Tuning a minibinder against a Clostridium DUF1653 protein

The starting design is an 82-residue helical minibinder that lays its second and third helices against a DUF1653 domain-containing protein from Clostridium sp. AF02-29. All structures and binding effects here come from computer modelling, with nothing measured.

Target sequence: MPLVANVPNGRKGWKIVKCPECGAACWYRPEQEQVRAIAVCTMINGNWRSPSSVLAVAGRIVILHVKERKMRFKKGDVIRHFKREMLTKEQIEENGALFTYEFLGVAEHTETKEKLVLYKALYDGESIGLPVKKGDIFARPYDMFFSEVDYQKYPGIKQKYRFEF

Starting design: SLSKKQKQELRDMGQAMYDAVQNNDELTDEIKKQLQRIIVLTFDFMINHPEPSKKQSREFYAEINKVMAKLLKALDEDLKNQ

Computed backbone of the complex, before any changes:
């Protein structure tokens, strides 16, 4: 992450972290990148506390990377919920939009600061017994949105993630 | 100094972490390579230098910093190519 002194205006969505040893301010992207900024600052200042902290930081960076890779949905992308696999062929032929959504983006809850994923239904759920109207907008906690299917609860599902392209 | 049992426990932990990375289908080969290098370097250091000198620590962390920089680069390249 670049120093604030070298990129004084930053970039959209960047936040500042201060090195605990030297006080230098660095830009970082939001919390998906926070541990990366800590790692870079630690590397620059020689601040590693222990060999095990290296493993913890490296592991956390990779975990957050995988989550960000999943966040490559763009506003307007059509995505599907895993329950689409539970539909009959006839249900899909009658309404091909069932369990499909438009990805709208990520919002922050103003009071709790929790990240929420926003998405819009592209279907009316009446034919499958759901109280869903085309155009309804839903909010789901970020980590839940990007989580894997619970195969204990849904053993016949082939989709790995709750939402996919 | 570490006991024979303690060294073996560290080796088993390192092998388990190495294998978990190898078997992770969500990682590119380059990310696996750099993360596994960090795992190997770190467990070798803990096993062979449980009470390291200042020189040994500096050399270890210098090498870790090189590999960590390569890991960060590999993560960036993965995001660009998606």
């Amino acid at each position: 992450m670049p120093l604030v002194a070298n990129v004084p205006n930053g970039r959209k969505g960047w936040k500042i972290v201060k090195c605990p040893e030297c006080g230098a301010a660095c830009w970082y992207r939001p919390e998906q990148e926070q541990v990366r900024a800590i790692a870079v600052c630690t590397m620059i200042n020689g601040n590693w506390r222990s060999p095990s902290s290296v493993l913890a930081v490296a592991g956390r960076i990779v975990i957050l990377h995988v989550k960000e890779r999943k966040m490559r949905f763009k506003k307007g992308d059509v995505i599907r919920h895993f329950k689409r696999e539970m539909l009959t062929k006839e249900q899909i032929e009658e309404n091909g939009a069932l369990f499909t959504y438009e990805f709208l983006g990520v919002a922050e809850h103003t009071e709790t600061k929790e990240k929420l994923v926003l998405y819009k239904a592209l279907y009316d759920g009446e034919s499958i017994g759901l109280p869903v109207k085309k155009g309804d907008i839903f909010a789901r906690p970020y980590d839940m949105f990007f989580s894997e299917v619970d195969y204990q609860k849904y053993p016949g599902i082939k989709q790995k993630y709750r939402f996919e392209f | 100094s570490l006991s024979k049992k303690q060294k073996q426990e560290l080796r088993d932990m390192g092998q388990a972490m190495y294998d978990a990375v190898q078997n992770n289908d969500e990682l590119t080969d380059e990310i696996k390579k750099q993360l596994q290098r960090i795992i190997v370097l770190t467990f070798d250091f803990m096993i062979n230098h449980p009470e390291p000198s200042k020189k040994q620590s500096r050399e270890f962390y210098a090498e870790i910093n090189k590999v960590m920089a390569k890991l960060l680069k590999a993560l960036d390249e993965d995001l660009k190519n998606q």

The interface is mostly hydrophobic. Binder residues including Leu35, Ile38, Thr42 and Ile64 cover a helical stretch of the target bearing Pro51, Val54, Leu55, Ala58 and Val62. The binder's Tyr61, Asn65 and Met68 gather around target Trp48, while the end of its third helix reaches target His65, Arg69 and Arg72. Each step makes two mutations in the incumbent, the best design so far.

Step 1. Changing Tyr61 to Ile and Met68 to Val likely makes the binder looser than the starting design. On the third helix, Tyr61 lay against target Trp48, Ser50 and Val54, but Ile reaches only Trp48. Met68 spanned target Met43, Trp48 and Ala58, and Val keeps only Met43. The shorter side chains probably leave this surface underfilled. Both are dropped.

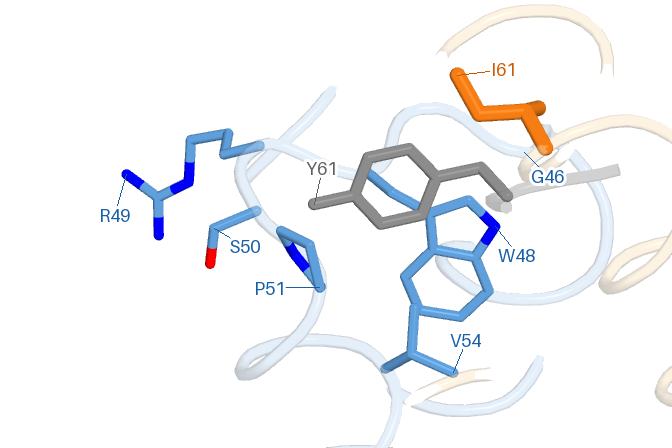
Tyr61 to Ile near target Trp48, Ser50 and Val54, with the old side chain gray, the new one orange and target residues blue. The close-ups each come from a single predicted structure, whose polar contacts are dashed; the description keeps to bonds found in a majority of the models.

Step 2. Phe60 to Met with Gln82 to Glu yields a binder predicted to grip about as firmly as the incumbent. Met only grazes target Pro51, where the phenyl ring rested. At the binder's tip, Glu gives up glutamine's contacts with target Arg69 and Arg72, including a hydrogen bond to the Arg69 backbone. These contacts look dispensable, but with no gain the incumbent stays.

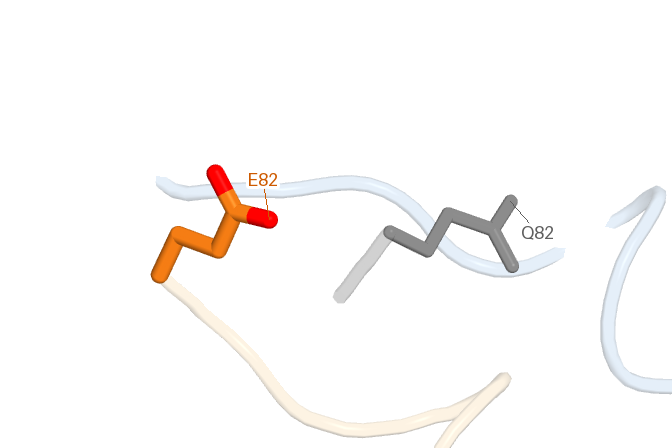
Gln82 to Glu, with the old binder overlaid on the new pose and no target residue near enough to draw.

Step 3. If Ile38 goes to Glu and Phe45 to Leu, predicted binding falls sharply. These second-helix residues covered target Ala58 and Pro51, respectively. The variant cannot be placed reliably, so its contacts are unknown. Burying a carboxylate against alanine is a plausible cost, though losing the ring may also matter. Neither is kept.

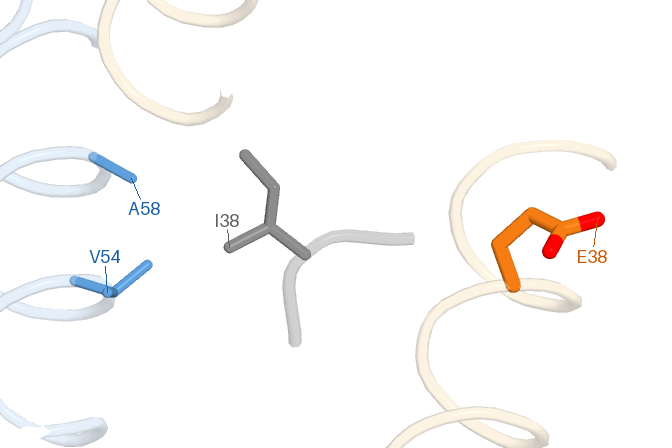
Ile38 to Glu beside target Val54 and Ala58, with the variant overlaid on the earlier pose.

Step 4. Ile64 to Trp together with Leu79 to Ile is predicted to be highly detrimental. Ile79 keeps leucine's contacts with target His65, Arg69 and Arg72. Trp64 retains target Val54 and adds Met43, but binder Asn65 and Met68 both lose their hold on target Trp48. The bulky indole may be crowding its neighbors out of place, and the pair is discarded.

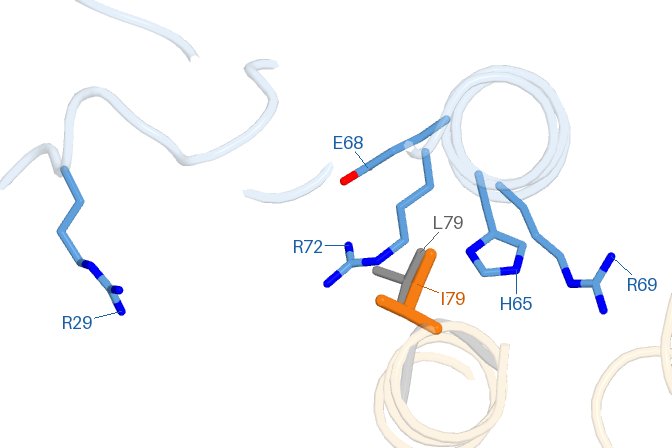
Leu79 to Ile among target His65, Arg69 and Arg72.

Step 5. Phe43 to Tyr plus Gln82 to Phe likely leaves the binder neither tighter nor looser. Tyrosine sits against target Leu55 as phenylalanine did, so the second helix seems to have room for the hydroxyl. Phe82 finds no lasting partner in place of the target's arginines, again suggesting that the tip contributes little. The incumbent stands.

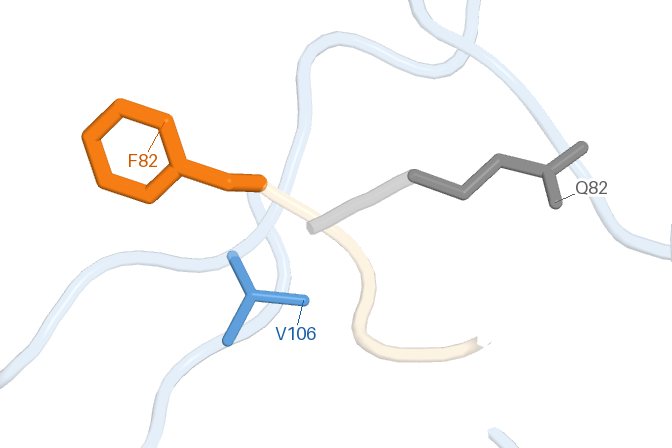
Gln82 to Phe near target Val106, with the old binder overlaid on the new pose.

Step 6. Leu27 to Lys and Asp78 to Tyr yield a binder expected to grip far less firmly. Leu27, in the loop after the first helix, touched target Val62, whereas lysine settles on nothing. Tyr78 meets target Val66, giving up aspartate's hydrogen bond to target His65 and salt bridge with Arg69. The whole binder shifts, perhaps because two anchors go at once. Neither mutation survives.

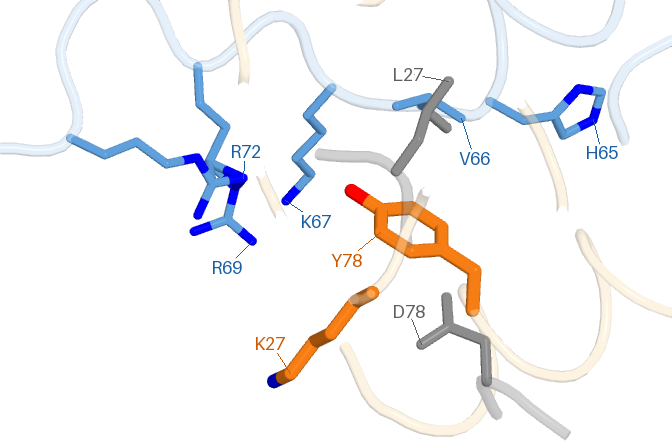
Asp78 to Tyr and Leu27 to Lys near target His65, Val66 and Arg69, with the old binder overlaid on the new pose.

Step 7. If Leu72 and Leu79 both become Ile, modelled binding stays roughly flat. Ile72 leaves target Arg36 and Ile61 and only brushes Met43, while Ile79 keeps just target His65. This part of the third helix seems forgiving, and tolerance of Ile79 here points to Trp64 as the likelier problem in step 4. Both leucines stay.

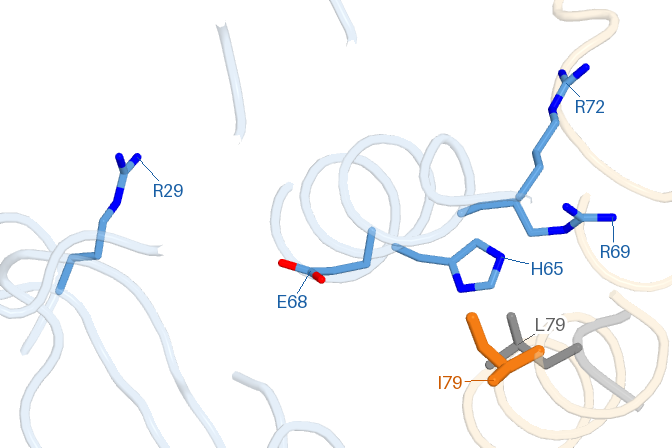
Leu79 to Ile beside target His65, Glu68 and Arg69.

Step 8. Tyr61 to Val combined with Leu75 to Ala is predicted to be about neutral. Val61 holds target Trp48 and trades Ser50 and Val54 for Gly46, while binder Phe60 picks up Val54. Ala75 still touches target His65. The tyrosine ring appears optional, which hints that shortening Met68 was the cost in step 1. The incumbent is unchanged.

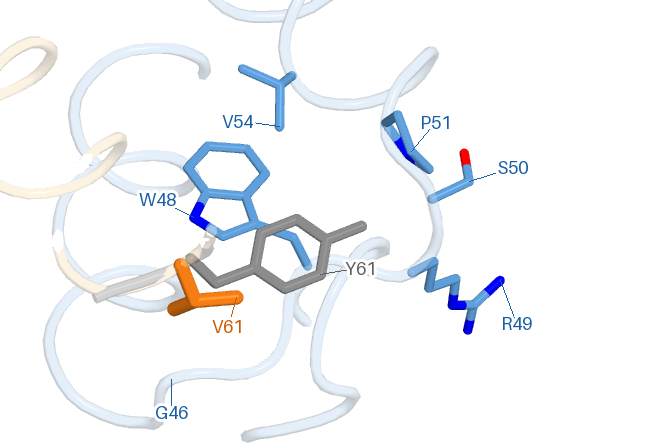
Tyr61 to Val near target Gly46, Trp48, Ser50 and Val54.

Step 9. Leu27 to Asn and Phe45 to Tyr likely make little difference to binding. Asn only skims target Val62 and its neighbors, but binder Ile31 now covers that valine, possibly compensating. Tyr45 preserves an aromatic ring against target Pro51, a pairing that generally suits proline. Neither is adopted.

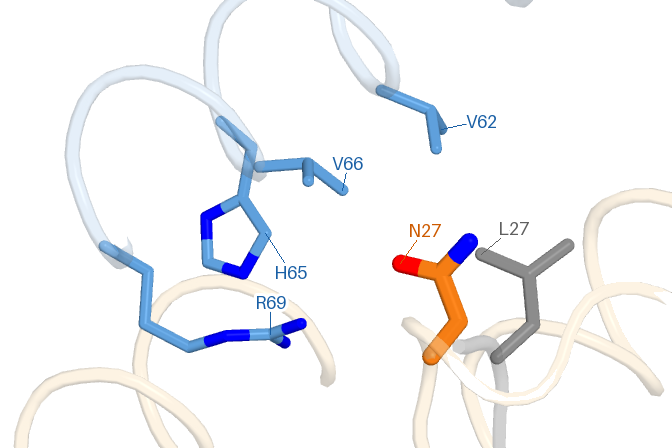
Leu27 to Asn near target Val62, His65, Val66 and Arg69.

Step 10. Glu26 to Phe with Leu79 to Glu yields a binder predicted to grip more firmly. In the loop, Glu26 touched target Val66 and formed a salt bridge with Lys70. Phe instead lies across Val66, Arg69 and Lys70, whose long aliphatic stems can support a ring. Glu79 leaves target Arg69 and Arg72, touches Pro2, hydrogen-bonds to His65 and forms salt bridges with Arg29 and Arg36, despite the like charge of target Glu68 nearby. Either mutation could drive the gain, and both enter the new incumbent.

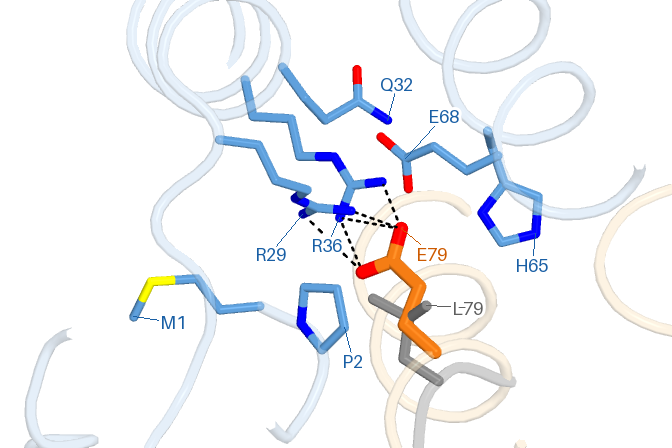
Leu79 to Glu among target Pro2, Arg29, Arg36, His65 and Glu68, with the old binder overlaid on the new pose.

Step 11. If Leu27 becomes Met and Ile39 becomes Val, computed binding drops steeply. Met touches target Val62 and Val66 just as leucine does in the incumbent, and second-helix position 39 only grazes target Leu55 either way. These contacts do not explain the loss. Both mutations are set aside.

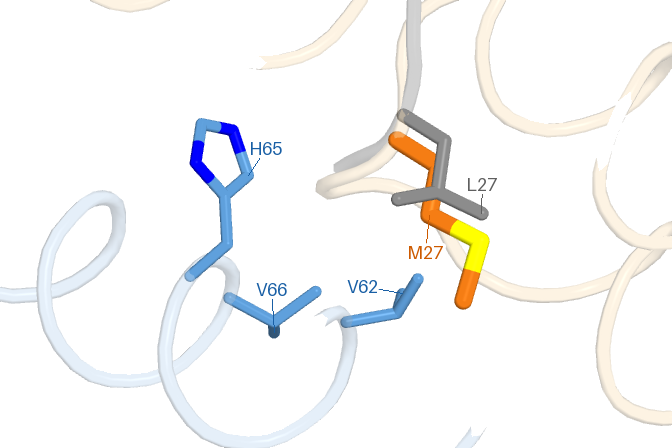
Leu27 to Met beside target Val62, His65 and Val66.

Step 12. Asn65 to Asp alongside Lys80 to Val is predicted to be strongly detrimental. Asp keeps the hydrogen bond to target Trp48 but loses the one to the target's Met43 backbone, as it lacks asparagine's donor group. Near the tip, Val80 loses a backbone hydrogen bond with target Asn6. A charge in the largely nonpolar site around Met43 may be costly, though the two effects cannot be separated. The incumbent holds.

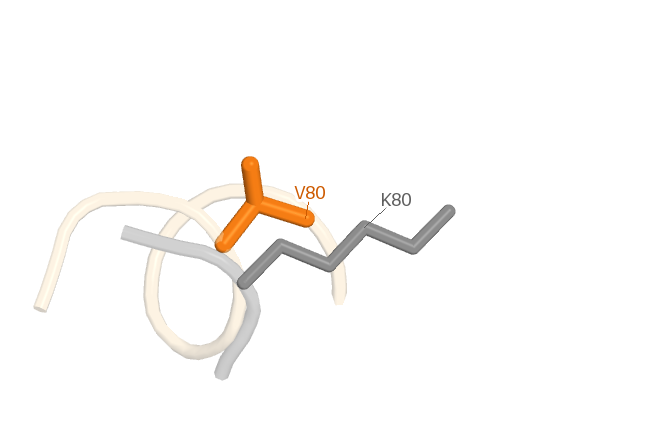
Lys80 to Val, with the old binder overlaid on the new pose and no target residue within drawing range.

Step 13. Ile64 to Thr and Glu79 to Gln likely make the binder looser. The smaller, polar Thr scarcely reaches target Val54, which isoleucine covered. Gln hydrogen-bonds to target Glu68 but forfeits the salt bridges with Arg29 and Arg36 and the bond to His65. Both sites seem less well satisfied, and neither mutation is retained.

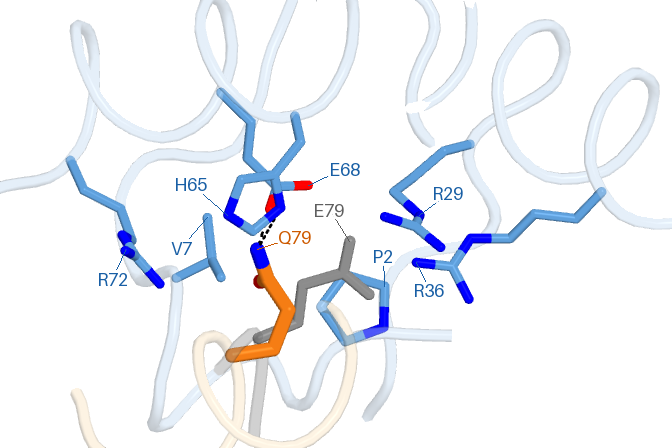
Glu79 to Gln among target Arg29, Arg36, His65 and Glu68.

Step 14. Leu27 to Gln plus Leu35 to Lys yields a binder expected to grip much less firmly. Both leucines covered target Val62, with Leu27 also on Val66, and the variant has no trustworthy placement. Since polar Asn27 was tolerated in the starting design, putting a charge on the second helix beside that valine is the stronger suspect. Both are rejected.

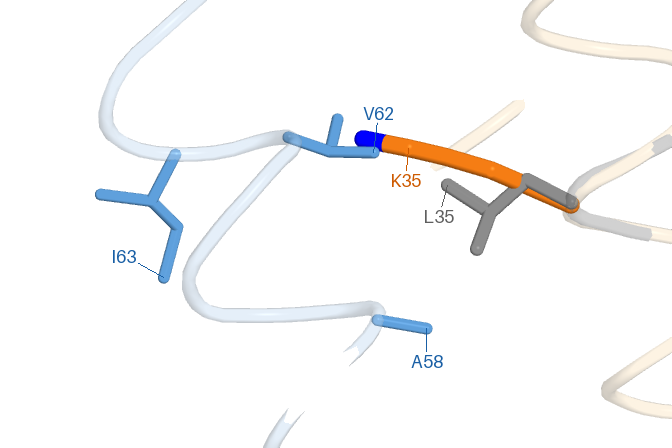
Leu35 to Lys near target Ala58, Val62 and Ile63, with the variant overlaid on the earlier pose.

Step 15. If Asn65 changes to Lys and Gln82 to Asp, predicted binding goes down heavily. Lys still touches target Met43 but loses the hydrogen bonds to its backbone and to Trp48. Asp82 turns glutamine's contacts with target Arg69 and Arg72 into salt bridges, yet these do not rescue the variant. Together with step 12, this suggests that position 65 suits a neutral amide better than either charge. The incumbent remains.

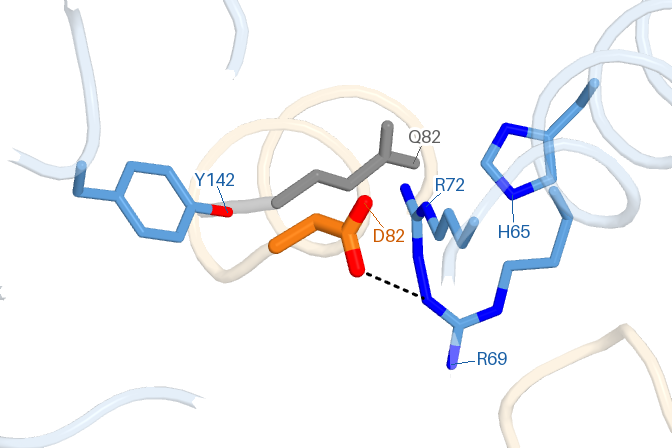
Gln82 to Asp beside target Arg69 and Arg72.

Step 16. Leu75 to Met with Glu79 to Leu is predicted to be detrimental. Met keeps target His65 and exchanges Arg36 for Ile61 and Val62. Leu79 returns to target Arg69 and Arg72, abandoning the salt bridges with Arg29 and Arg36. Glutamate may therefore have contributed in step 10, although Met75 could share the blame. Neither is carried forward.

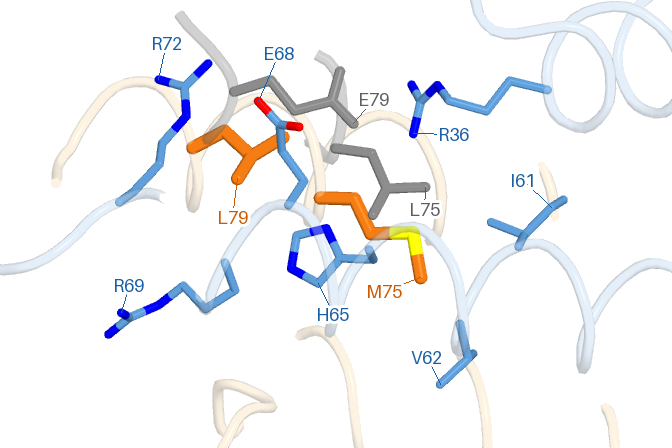
Glu79 to Leu and Leu75 to Met near target Arg36, Ile61, His65, Arg69 and Arg72.

Step 17. Phe26 to Trp and Glu79 to Trp likely make the binder tighter. Trp26 presents a larger ring to the same target residues, Val66, Arg69 and Lys70. Trp79 surrenders the salt bridges but keeps target Pro2 and His65 and also nestles against Val7, Trp14, Glu68 and Arg69. Broad packing may more than replace the charge pairing, though neither tryptophan is tested alone. Both are kept.

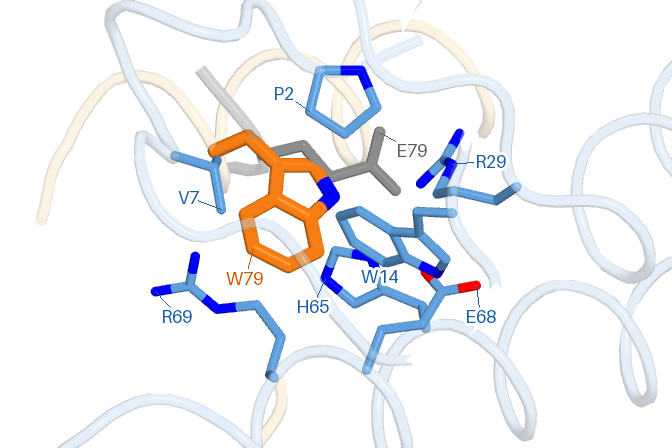
Glu79 to Trp among target Pro2, Val7, Trp14, His65, Glu68 and Arg69.

The best design comes from step 17 and differs from the start by Glu26 to Trp and Leu79 to Trp. It is predicted to bind far better, with a confidently modelled interface.

Final design: SLSKKQKQELRDMGQAMYDAVQNNDWLTDEIKKQLQRIIVLTFDFMINHPEPSKKQSREFYAEINKVMAKLLKALDEDWKNQ

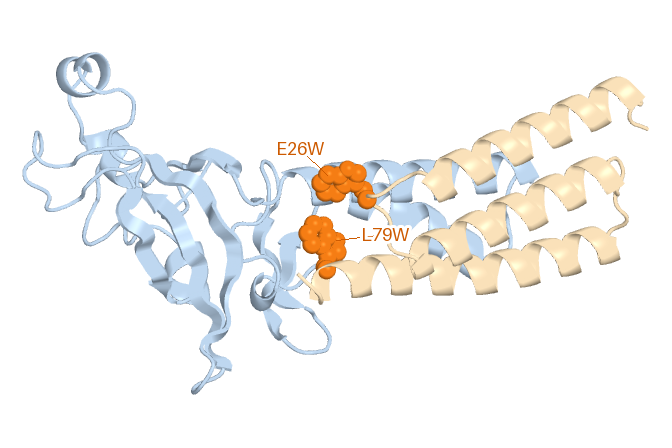
The final complex, with the target pale blue, the binder pale orange and side chains that differ from the start as orange spheres.

For this target, the predictions favor a hydrophobic core with large aromatics at one end. Binder position 26 does best with a ring across target Val66, Arg69 and Lys70. Position 79 does best with tryptophan reaching target Pro2, Val7 and Trp14, with glutamate as an alternative that pairs with target Arg29 and Arg36.

In the core, they favor binder Leu35 on target Val62, Ile38 on Ala58, an aromatic at 45 on Pro51 and a medium-sized Ile64 on Val54. Around target Met43 and Trp48, they favor the binder's long Met68 and neutral, hydrogen-bonding Asn65. Binder Leu27, Ile39 and Asp78 are safest left alone, while positions 43, 60, 61, 72 and 82 appear more tolerant. Since every mutation came paired, these assignments are inferences, but the predictions argue against charges at binder positions 35, 38 and 65, a bulky or polar residue at 64, and a short one at 68.